A glutamate stands on an exposed strand of this target, and in the starting model both antibody chains reach it. Around it lie an aromatic and polar strand, a small greasy patch, and helices carrying both acidic and basic side chains. The target is annotated as thymidylate synthase from Amylibacter, and the chain shown may be only one domain of it. The binder is an antibody Fv, made of VH and VL.

Target sequence: MTIENKRFFRNQDILATTMDGEVVMMSVDDGTYFSLSSGVGALVWELLETPKSIGELVAAIQQDFEVTTKECESDVRDLLKSLQKQKLVEQEA

Starting VH and VL: VH: QVQLKESGPGLVAPSQSLSITCTVSGFSLTSHSVNWIRQPPGKGLEWLGMIYSKGDTFYNSALKSRLSITKDNSKSQVFLKMNSLQTDDTARYYCARTAYSRLFGRAIEYWGQGTLVTVSA VL: DIQMTQTTSSLSASLGDRVTISCRASHDVAKDLNWYQQKPDGTLKLLIYYAKYLQSGVPSRFSGSGSGTDYSLTISNLEQEDVATYFCQQSLIYPLTFGGGTKLEIK

Folding the sequences together gives this model.
Amino acid sequence: MTIENKRFFRNQDILATTMDGEVVMMSVDDGTYFSLSSGVGALVWELLETPKSIGELVAAIQQDFEVTTKECESDVRDLLKSLQKQKLVEQEA
Amino acid sequence: QVQLKESGPGLVAPSQSLSITCTVSGFSLTSHSVNWIRQPPGKGLEWLGMIYSKGDTFYNSALKSRLSITKDNSKSQVFLKMNSLQTDDTARYYCARTAYSRLFGRAIEYWGQGTLVTVSA
Amino acid sequence: DIQMTQTTSSLSASLGDRVTISCRASHDVAKDLNWYQQKPDGTLKLLIYYAKYLQSGVPSRFSGSGSGTDYSLTISNLEQEDVATYFCQQSLIYPLTFGGGTKLEIK
């Protein structure tokens, strides 16, 4: 319950563009390039233009994709954790 | 129905340029990206780069100064050019299409059979 | 660059066996990890994408698992046609990188 109140947002130092539905991102710190898939990954990135909770992300994904809440939440959590480690995404304090 | 086929020179002398053509069928180059991957004999796979449907390219930074990937959409052909070949550029070269419509993740779904290029004096 | 490590380069097993092939990434790859089969003639085929999803047309005896930096491919009920080299590959960070491969043989 309380975990879904924590919101994530894009690191504003990341340059990003979309090619063939794929989001290609560059970290300005070291010039590393990241790729998010054309499906849910790209949608998550788009949604994080403004802060979103995991619950909000899952709800938005389920509007466009047939996926269970449990599966989607698990994969979204893993994705956000990895993006946060790479400093592409941040979490509100 | 989706097919990719590489056609290359077979044997190339050191310091010369490599040109390989990937001919595709069963899909349009205006809707899919294509990757180039190579495998030296007895070794692993190395991603060289890709060309997106709209023509933008992305290269492996280790090889970027020597690589050029272009395409002709009307001929359904993707071209790999590599300059300044050395003997360690001997490899089987593959072209392969990126999978789309994945819920999560991204993969290289359809591979050509590969063409062997030997760099030797 | 993300280093993908398959510590077992060669593996021998009997028909009907259950085999597990491991892959470790130098960085968290967010399950953006694929498995490929390369037959002895050099032809490559996608088996598993996003760590766990079976590609269409691939037998259900293949499965994938893992998260973070540690991933595995499992082949149950090993068959002769499974003689091949298996590669993991990450798609999160450019350049796309592959593991060194695990060659599977039937004894």

Every structure here is modelled, and every statement about binding is a computed prediction, not a laboratory measurement. Residues are numbered sequentially along each chain.

That glutamate is E22. In the starting model, VH Y52 and VL Y94 hydrogen-bond to it and VH R106 forms a salt bridge with it. Nearby, VH L103 lies against V40, F65 and V67, while VL D28 and K31 pair with charged helix residues. Each variant below is compared with the parent sequence, meaning the best design so far.

## Variant 1: VL D28V

What happens when the acidic side chain at position 28, in CDR-L1, becomes a small hydrophobic one?

Result: predicted affinity decreases, and the parent sequence stays as it is. D28 hydrogen-bonds to S82 and forms a salt bridge with K85. V28 still touches S82, and its backbone hydrogen-bonds there, but the salt bridge is gone. A likely reason is that valine has no charge to offer the target's lysine.

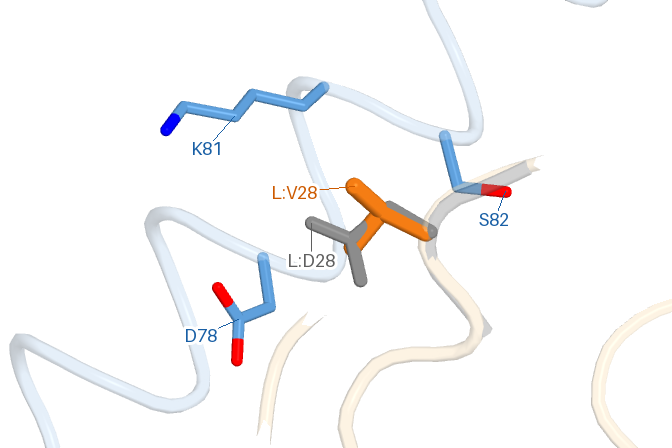
VL D28V near target residues D78, K81 and S82, with the old side chain in gray, the new one in orange and the target in blue. The close-ups each come from a single predicted structure, whose polar contacts are dashed; some don't hold up in repeat predictions, and the text doesn't count them.

## Variant 2: VH S101R and R106S

Can an arginine in CDR-H3 move from position 106 to position 101?

Result: predicted affinity decreases, so neither mutation is kept. R106 forms a salt bridge with E22 and hydrogen-bonds to S35; S106 has only slight contact with S37. The new R101 adds a backbone hydrogen bond to S38, but its side chain does not replace the lost pairing. Losing the positive charge beside E22 may explain the drop, though the two mutations are not separated.

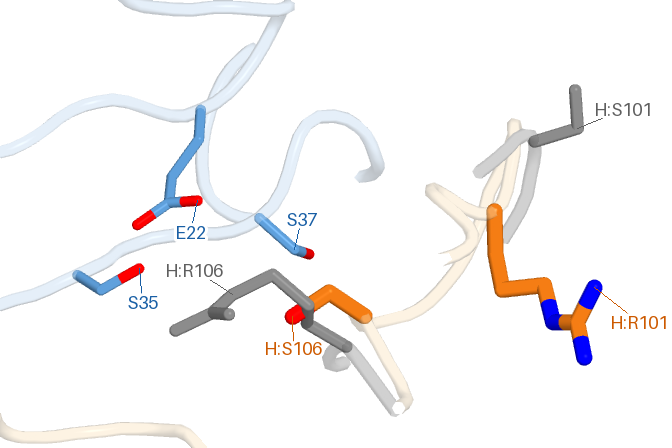
VH S101R and R106S beside target residues E22, S35 and S37.

## Variant 3: VH Y100P

Does CDR-H3 need its tyrosine at position 100, which lies against target D20?

Result: predicted affinity is essentially unchanged, and the parent sequence carries on. P100 gives up the contact with D20 and only grazes S38. The tyrosine's contact probably contributes little in this model.

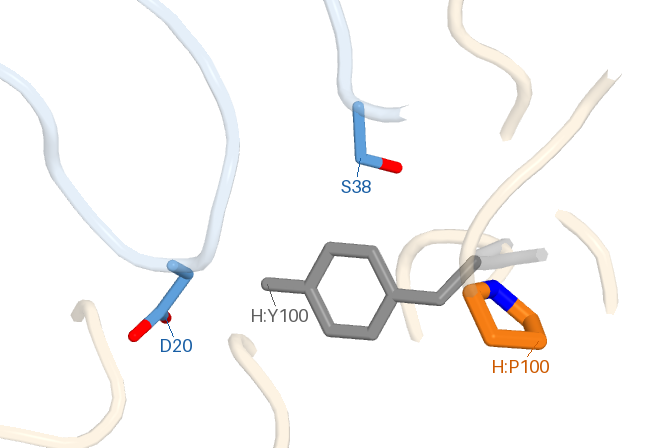
VH Y100P with target residues D20 and S38.

## Variant 4: VH L103H

What if the leucine in CDR-H3 that covers V40, F65 and V67 becomes a more polar histidine?

Result: there is no clear change in predicted affinity, and the mutation is not adopted. H103 loses the listed side-chain contacts with all three hydrophobic residues, yet the backbone-to-backbone hydrogen bond with V40 remains. That surviving bond, which does not depend on the side chain, may be why the swap is tolerated.

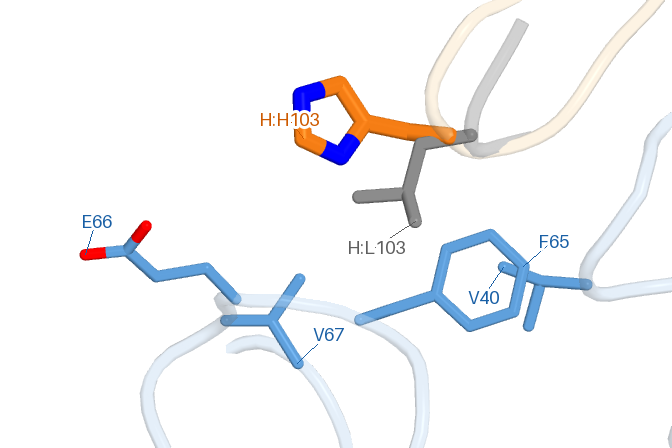
VH L103H facing target residues V40, F65, E66 and V67.

## Variant 5: VH R106K

Position 106 faces E22. Does it matter which positively charged residue sits there?

Result: predicted affinity increases, and K106 joins the parent sequence. Like the arginine, the lysine forms a salt bridge with E22 and hydrogen-bonds to S35, and it also makes contact with S37. The charge match is the same in both, so the extra contact is the only visible difference, and a modest basis for explaining the gain.

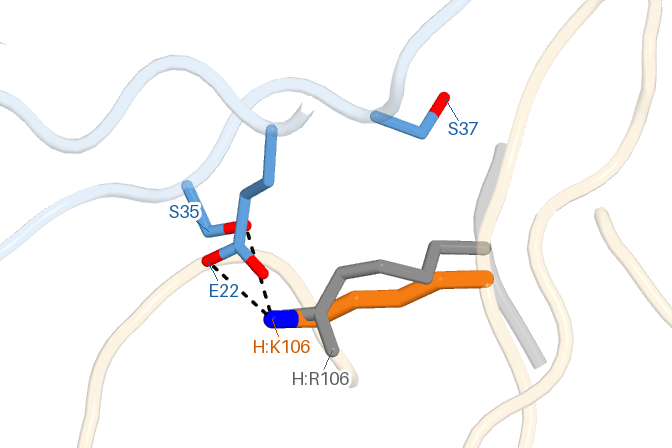
VH R106K with target residues E22, S35 and S37.

## Variant 6: VH Y52A and VL Y94I

Two tyrosines, one in CDR-H2 and one in CDR-L3, hydrogen-bond to E22. What if both lose their hydroxyl and aromatic ring together?

Result: predicted affinity decreases sharply, and the parent sequence is retained. In the parent, Y52 also touches M19 and D20, while Y94 touches Y33 and S35 and pairs with Y33 through its backbone. The variant's binding mode is not modelled reliably enough to read new contacts. Losing two polar aromatic side chains is a plausible cause, but the share owed to each is unknown.

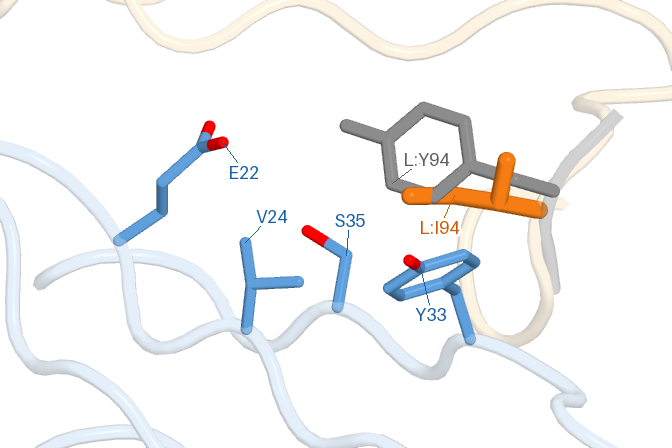
VL Y94I near target residues E22, V24, Y33 and S35.

## Variant 7: VH Y52W and S101A

What does a larger aromatic residue do at position 52, when S101 in CDR-H3 also becomes alanine?

Result: predicted affinity increases, and both mutations enter the parent sequence. W52 keeps the tyrosine's contacts with M19, D20 and E22, including the hydrogen bond to E22. A101, like S101, has only marginal contact with the target. Elsewhere, VH Y100 reaches G21 and VL I93 reaches T32, but the salt bridge from VH K106 to E22 disappears from the model. Tryptophan's larger aromatic surface may help, although the contacts do not settle the matter and the two mutations are not tested apart.

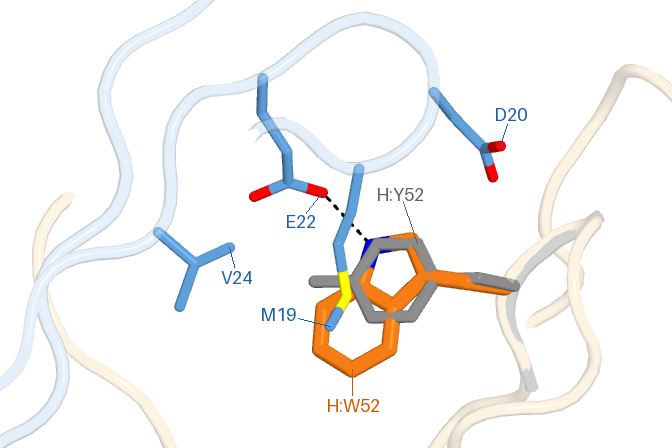
VH Y52W with target residues M19, D20, E22 and V24.

## Variant 8: VL L92F

L92, in CDR-L3, meets the target only through a backbone-to-backbone hydrogen bond with S35. Can an aromatic side chain do more there?

Result: predicted affinity increases, and F92 is carried forward. The backbone bond stays, and the new ring lies against F34, L83 and Q86. The K106 salt bridge with E22 also returns, while the contacts with G21 and T32 are lost. The likeliest reason for the gain is the added hydrophobic contact with F34 and L83.

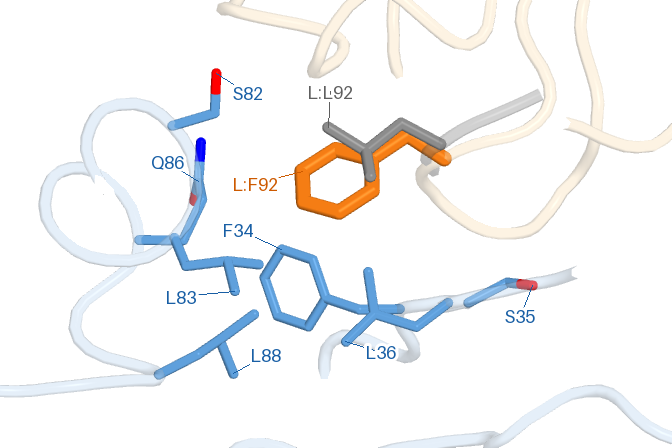
VL L92F among target residues F34, S35, L36, S82, L83, Q86 and L88.

## Variant 9: VH F104L and VL F92L

What if two phenylalanines, one in each chain's third CDR, become leucines at once?

Result: predicted affinity decreases sharply, and the parent sequence is unchanged. L104 keeps F104's contacts with V40 and D75. L92 keeps its backbone bond to S35 but loses F34, L83 and Q86, and VL D28 loses its hydrogen bond to S82. The contacts point towards position 92, where hydrophobic contact is lost, but this pair alone cannot prove it.

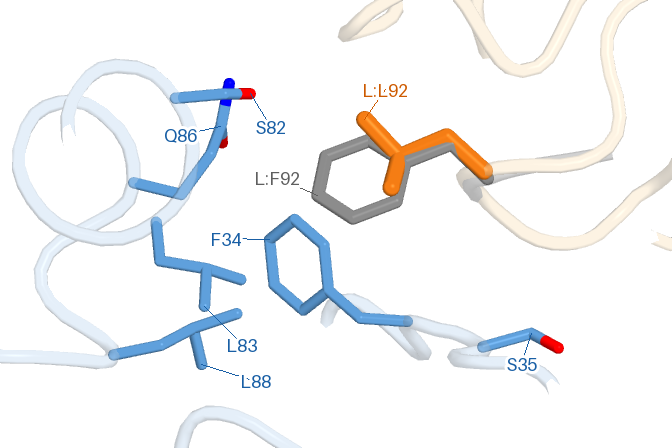
VL F92L near target residues F34, S35, S82, L83, Q86 and L88.

## Variant 10: VH Y100F

In the current parent sequence, Y100 touches D20, E22 and S37 and hydrogen-bonds to E22. Is its hydroxyl needed?

Result: predicted affinity holds steady, and Y100 stays. F100 cannot make that hydrogen bond and is left with only a light touch on S38; W52 also loses its contact with E22. So many losses with so little effect suggest that Y100 is not a main support, in keeping with the earlier proline variant.

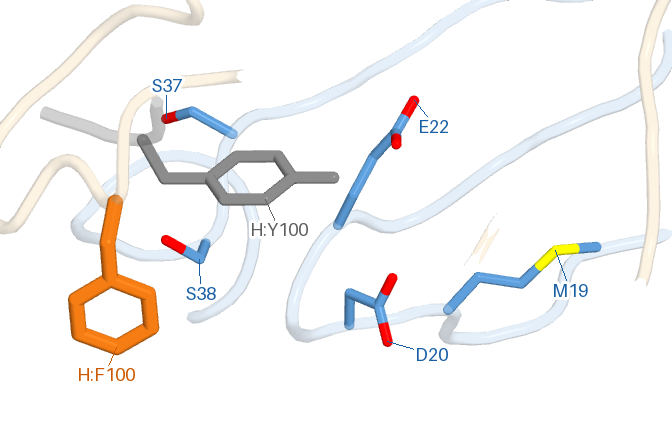
VH Y100F with target residues M19, D20, E22, S37 and S38.

## Variant 11: VH W52Q and VL D28E

Can a polar, non-aromatic residue serve at VH 52 while the acid at VL 28 grows longer?

Result: predicted affinity decreases sharply, and neither mutation is adopted. Q52 still touches M19 and D20 but loses both its contact and its hydrogen bond with E22. E28 keeps the hydrogen bond to S82 and the salt bridge with K85. The K106 salt bridge with E22 is lost too, despite new hydrogen bonds to D20 from VH S33 and Y100. Losing the aromatic ring at 52 is the likelier cause, since E28 preserves its charge pairing, but the mutations are not separated.

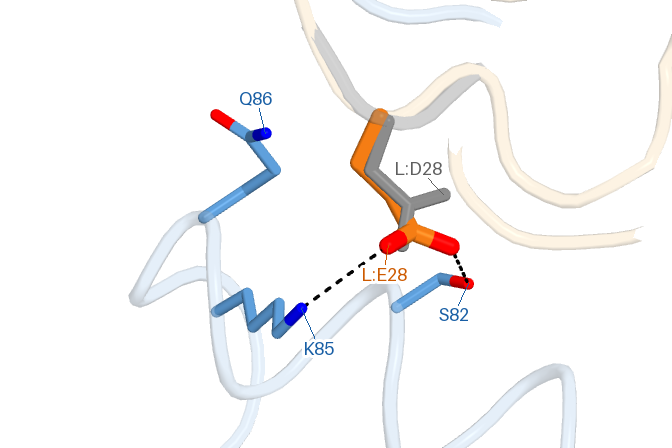
VL D28E beside target residues S82, K85 and Q86.

## Variant 12: VH R102M

R102, in CDR-H3, lies at the edge of G39, V40, D64 and F65. Does its positive charge matter?

Result: predicted affinity stays about level, and R102 remains. M102 makes only slight contact with G39. W52 and Y100 also lose contacts around D20 and E22, which the unchanged outcome does not explain. The arginine forms no salt bridge in the parent model, so removing its charge may cost little.

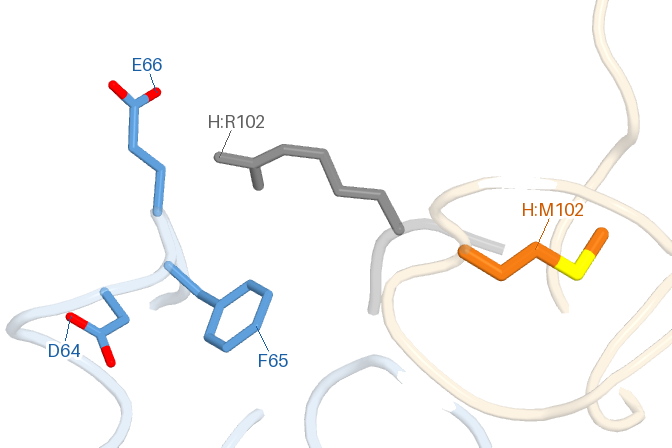
VH R102M near target residues D64, F65 and E66.

## Variant 13: VH F104L

Does position 104 need an aromatic ring, or will another hydrophobic side chain do?

Result: predicted affinity shows no meaningful change, and F104 stays. L104 keeps the contacts with V40 and D75, so hydrophobic character alone may be enough here. This also sheds light on the earlier F104L and F92L pair: the sharp decrease there probably owes more to position 92.

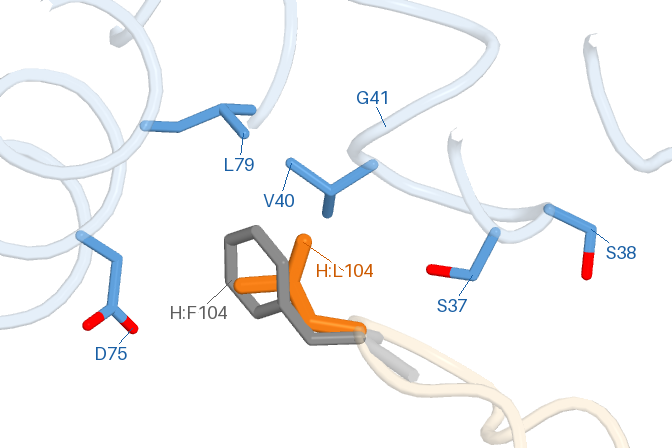
VH F104L with target residues S37, S38, V40, G41, D75 and L79.

## Variant 14: VL D28W

Could a large aromatic side chain replace the aspartate beside S82 and K85?

Result: predicted affinity decreases, and D28 is kept. W28 lies against K81 and K85 but loses the hydrogen bond to S82 and the salt bridge with K85. As with valine, the missing negative charge is the likely problem; added size does not make up for it.

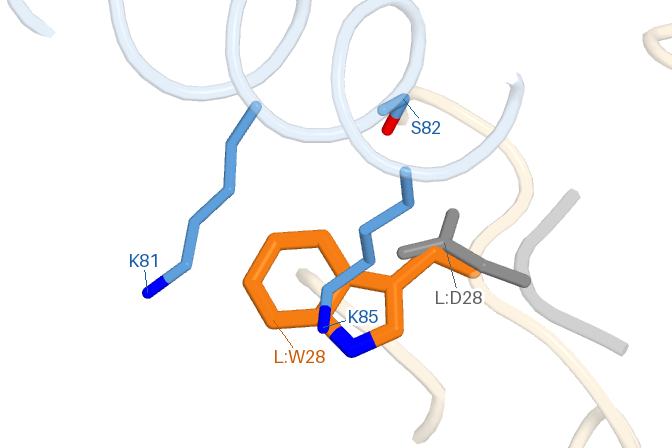
VL D28W near target residues K81, S82 and K85.

## Variant 15: VH F104I and G105P

What do a branched side chain at 104 and a proline at 105 do to CDR-H3?

Result: predicted affinity decreases, and the parent sequence stands. I104 loses V40 and D75, while P105 gains contact with S38. K106 and two VL residues gain contacts, but W52 and Y100 lose theirs with E22. The lost contacts may outweigh the new ones, though which mutation is responsible remains open.

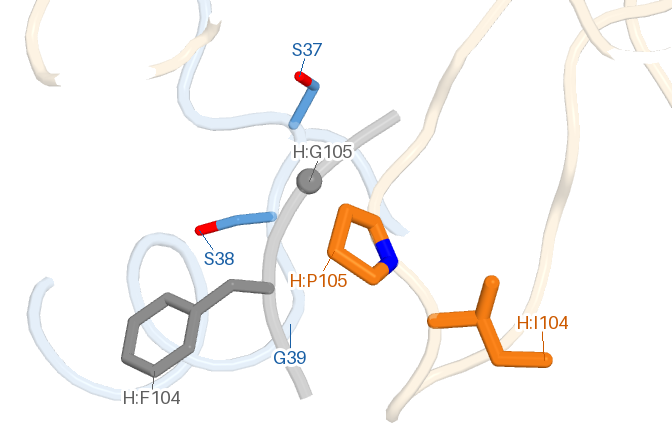
VH F104I and G105P with target residues S37, S38 and G39.

## Variant 16: VH R102P

Does position 102 accept proline, which is uncharged and more rigid?

Result: predicted affinity is much the same, and the mutation is not carried forward. P102 has slight contact with G39 and F65, and W52 loses its contact with E22. Together with methionine at this site, the result suggests that the arginine's charge is dispensable.

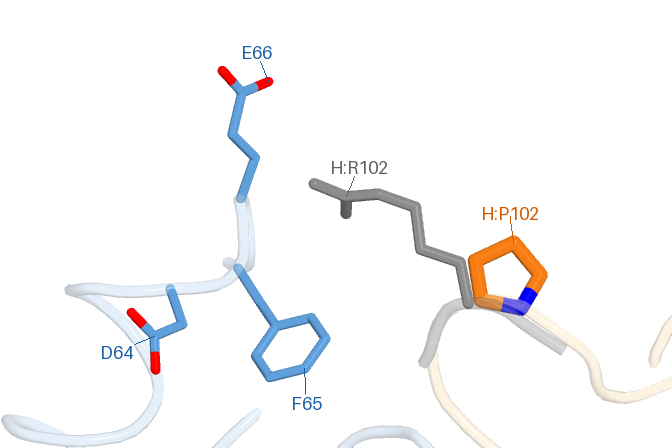
VH R102P near target residues D64, F65 and E66.

## Variant 17: VH W52R and Y100F

E22 is negative. Would a positive arginine at position 52 suit it, with Y100 also changed to phenylalanine?

Result: predicted affinity decreases, and both mutations are dropped. R52 touches only M19 and makes no contact with E22. F100 touches D20 and G21, and new contacts from VH S33, K54 and F58 do not rescue the design. Because Y100F alone changes little, losing the aromatic ring at 52 is the likelier cause.

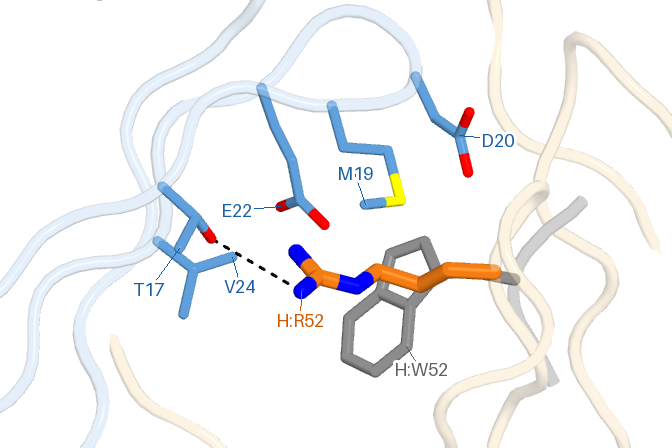
VH W52R with target residues T17, M19, D20, E22 and V24.

## Variant 18: VH F58L

F58, in CDR-H2, lies against Y33. Is a ring needed to meet that tyrosine?

Result: predicted affinity barely moves, and F58 remains. L58 keeps the contact with Y33, and Y100 gains one with G21. A hydrophobic side chain of either kind appears to be enough.

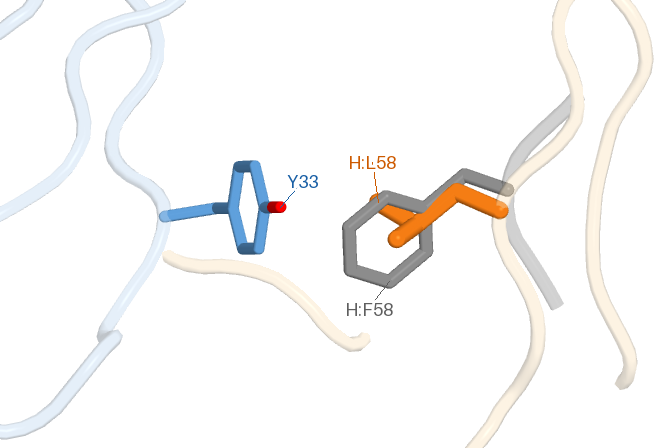
VH F58L beside target residue Y33.

## The best design

The best design carries VH Y52W, S101A and R106K, with VL L92F. Its predicted affinity is far higher than that of the starting design, and its interface is modelled with confidence.

Final VH and VL: VH: QVQLKESGPGLVAPSQSLSITCTVSGFSLTSHSVNWIRQPPGKGLEWLGMIWSKGDTFYNSALKSRLSITKDNSKSQVFLKMNSLQTDDTARYYCARTAYARLFGKAIEYWGQGTLVTVSA VL: DIQMTQTTSSLSASLGDRVTISCRASHDVAKDLNWYQQKPDGTLKLLIYYAKYLQSGVPSRFSGSGSGTDYSLTISNLEQEDVATYFCQQSFIYPLTFGGGTKLEIK

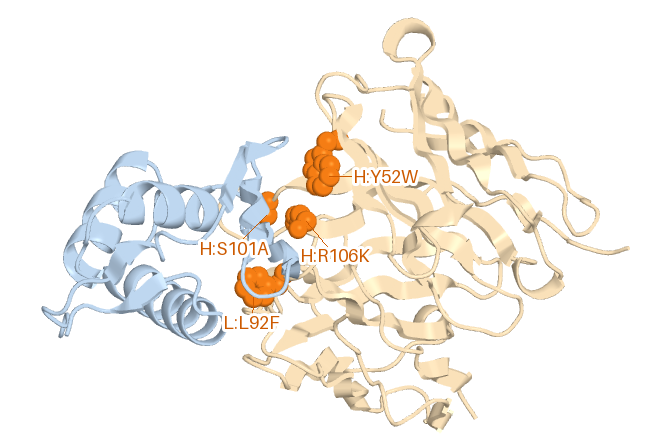
The whole final complex, with the target in pale blue, the binder in pale orange and the side chains that differ from the start as orange spheres.

## What this target wants from a binder

The predictions favor a positive side chain at VH 106, facing E22 and S35, with lysine ahead of arginine. Serine there does worse, although it was tried only alongside S101R.

At VH 52, over M19, D20 and E22, they favor a large aromatic residue that can also hydrogen-bond, with tryptophan the leading choice. Alanine, glutamine and arginine all accompany decreases, but every change at this position came with a second mutation, so the evidence is consistent, not clean. S101A shares the credit for the tryptophan variant.

At VL 92, phenylalanine is favored over leucine because it can cover F34 and L83. At VL 28, aspartate is the safest choice beside S82 and K85: valine and tryptophan both lower predicted affinity, and glutamate remains untested on its own. VL Y94 is best left alone until it is tested without a change at VH 52.

Other positions are more forgiving. VH 100 and 102 accept quite different side chains, VH 103 accepts histidine, and VH 58 and 104 accept leucine. The isoleucine and proline pair at 104 and 105 is best avoided, though its two effects are unresolved.

The broader lesson is to match charge where the target is charged, place aromatic surface where it can cover hydrophobic neighbors, and not assume that every contact in a model matters equally.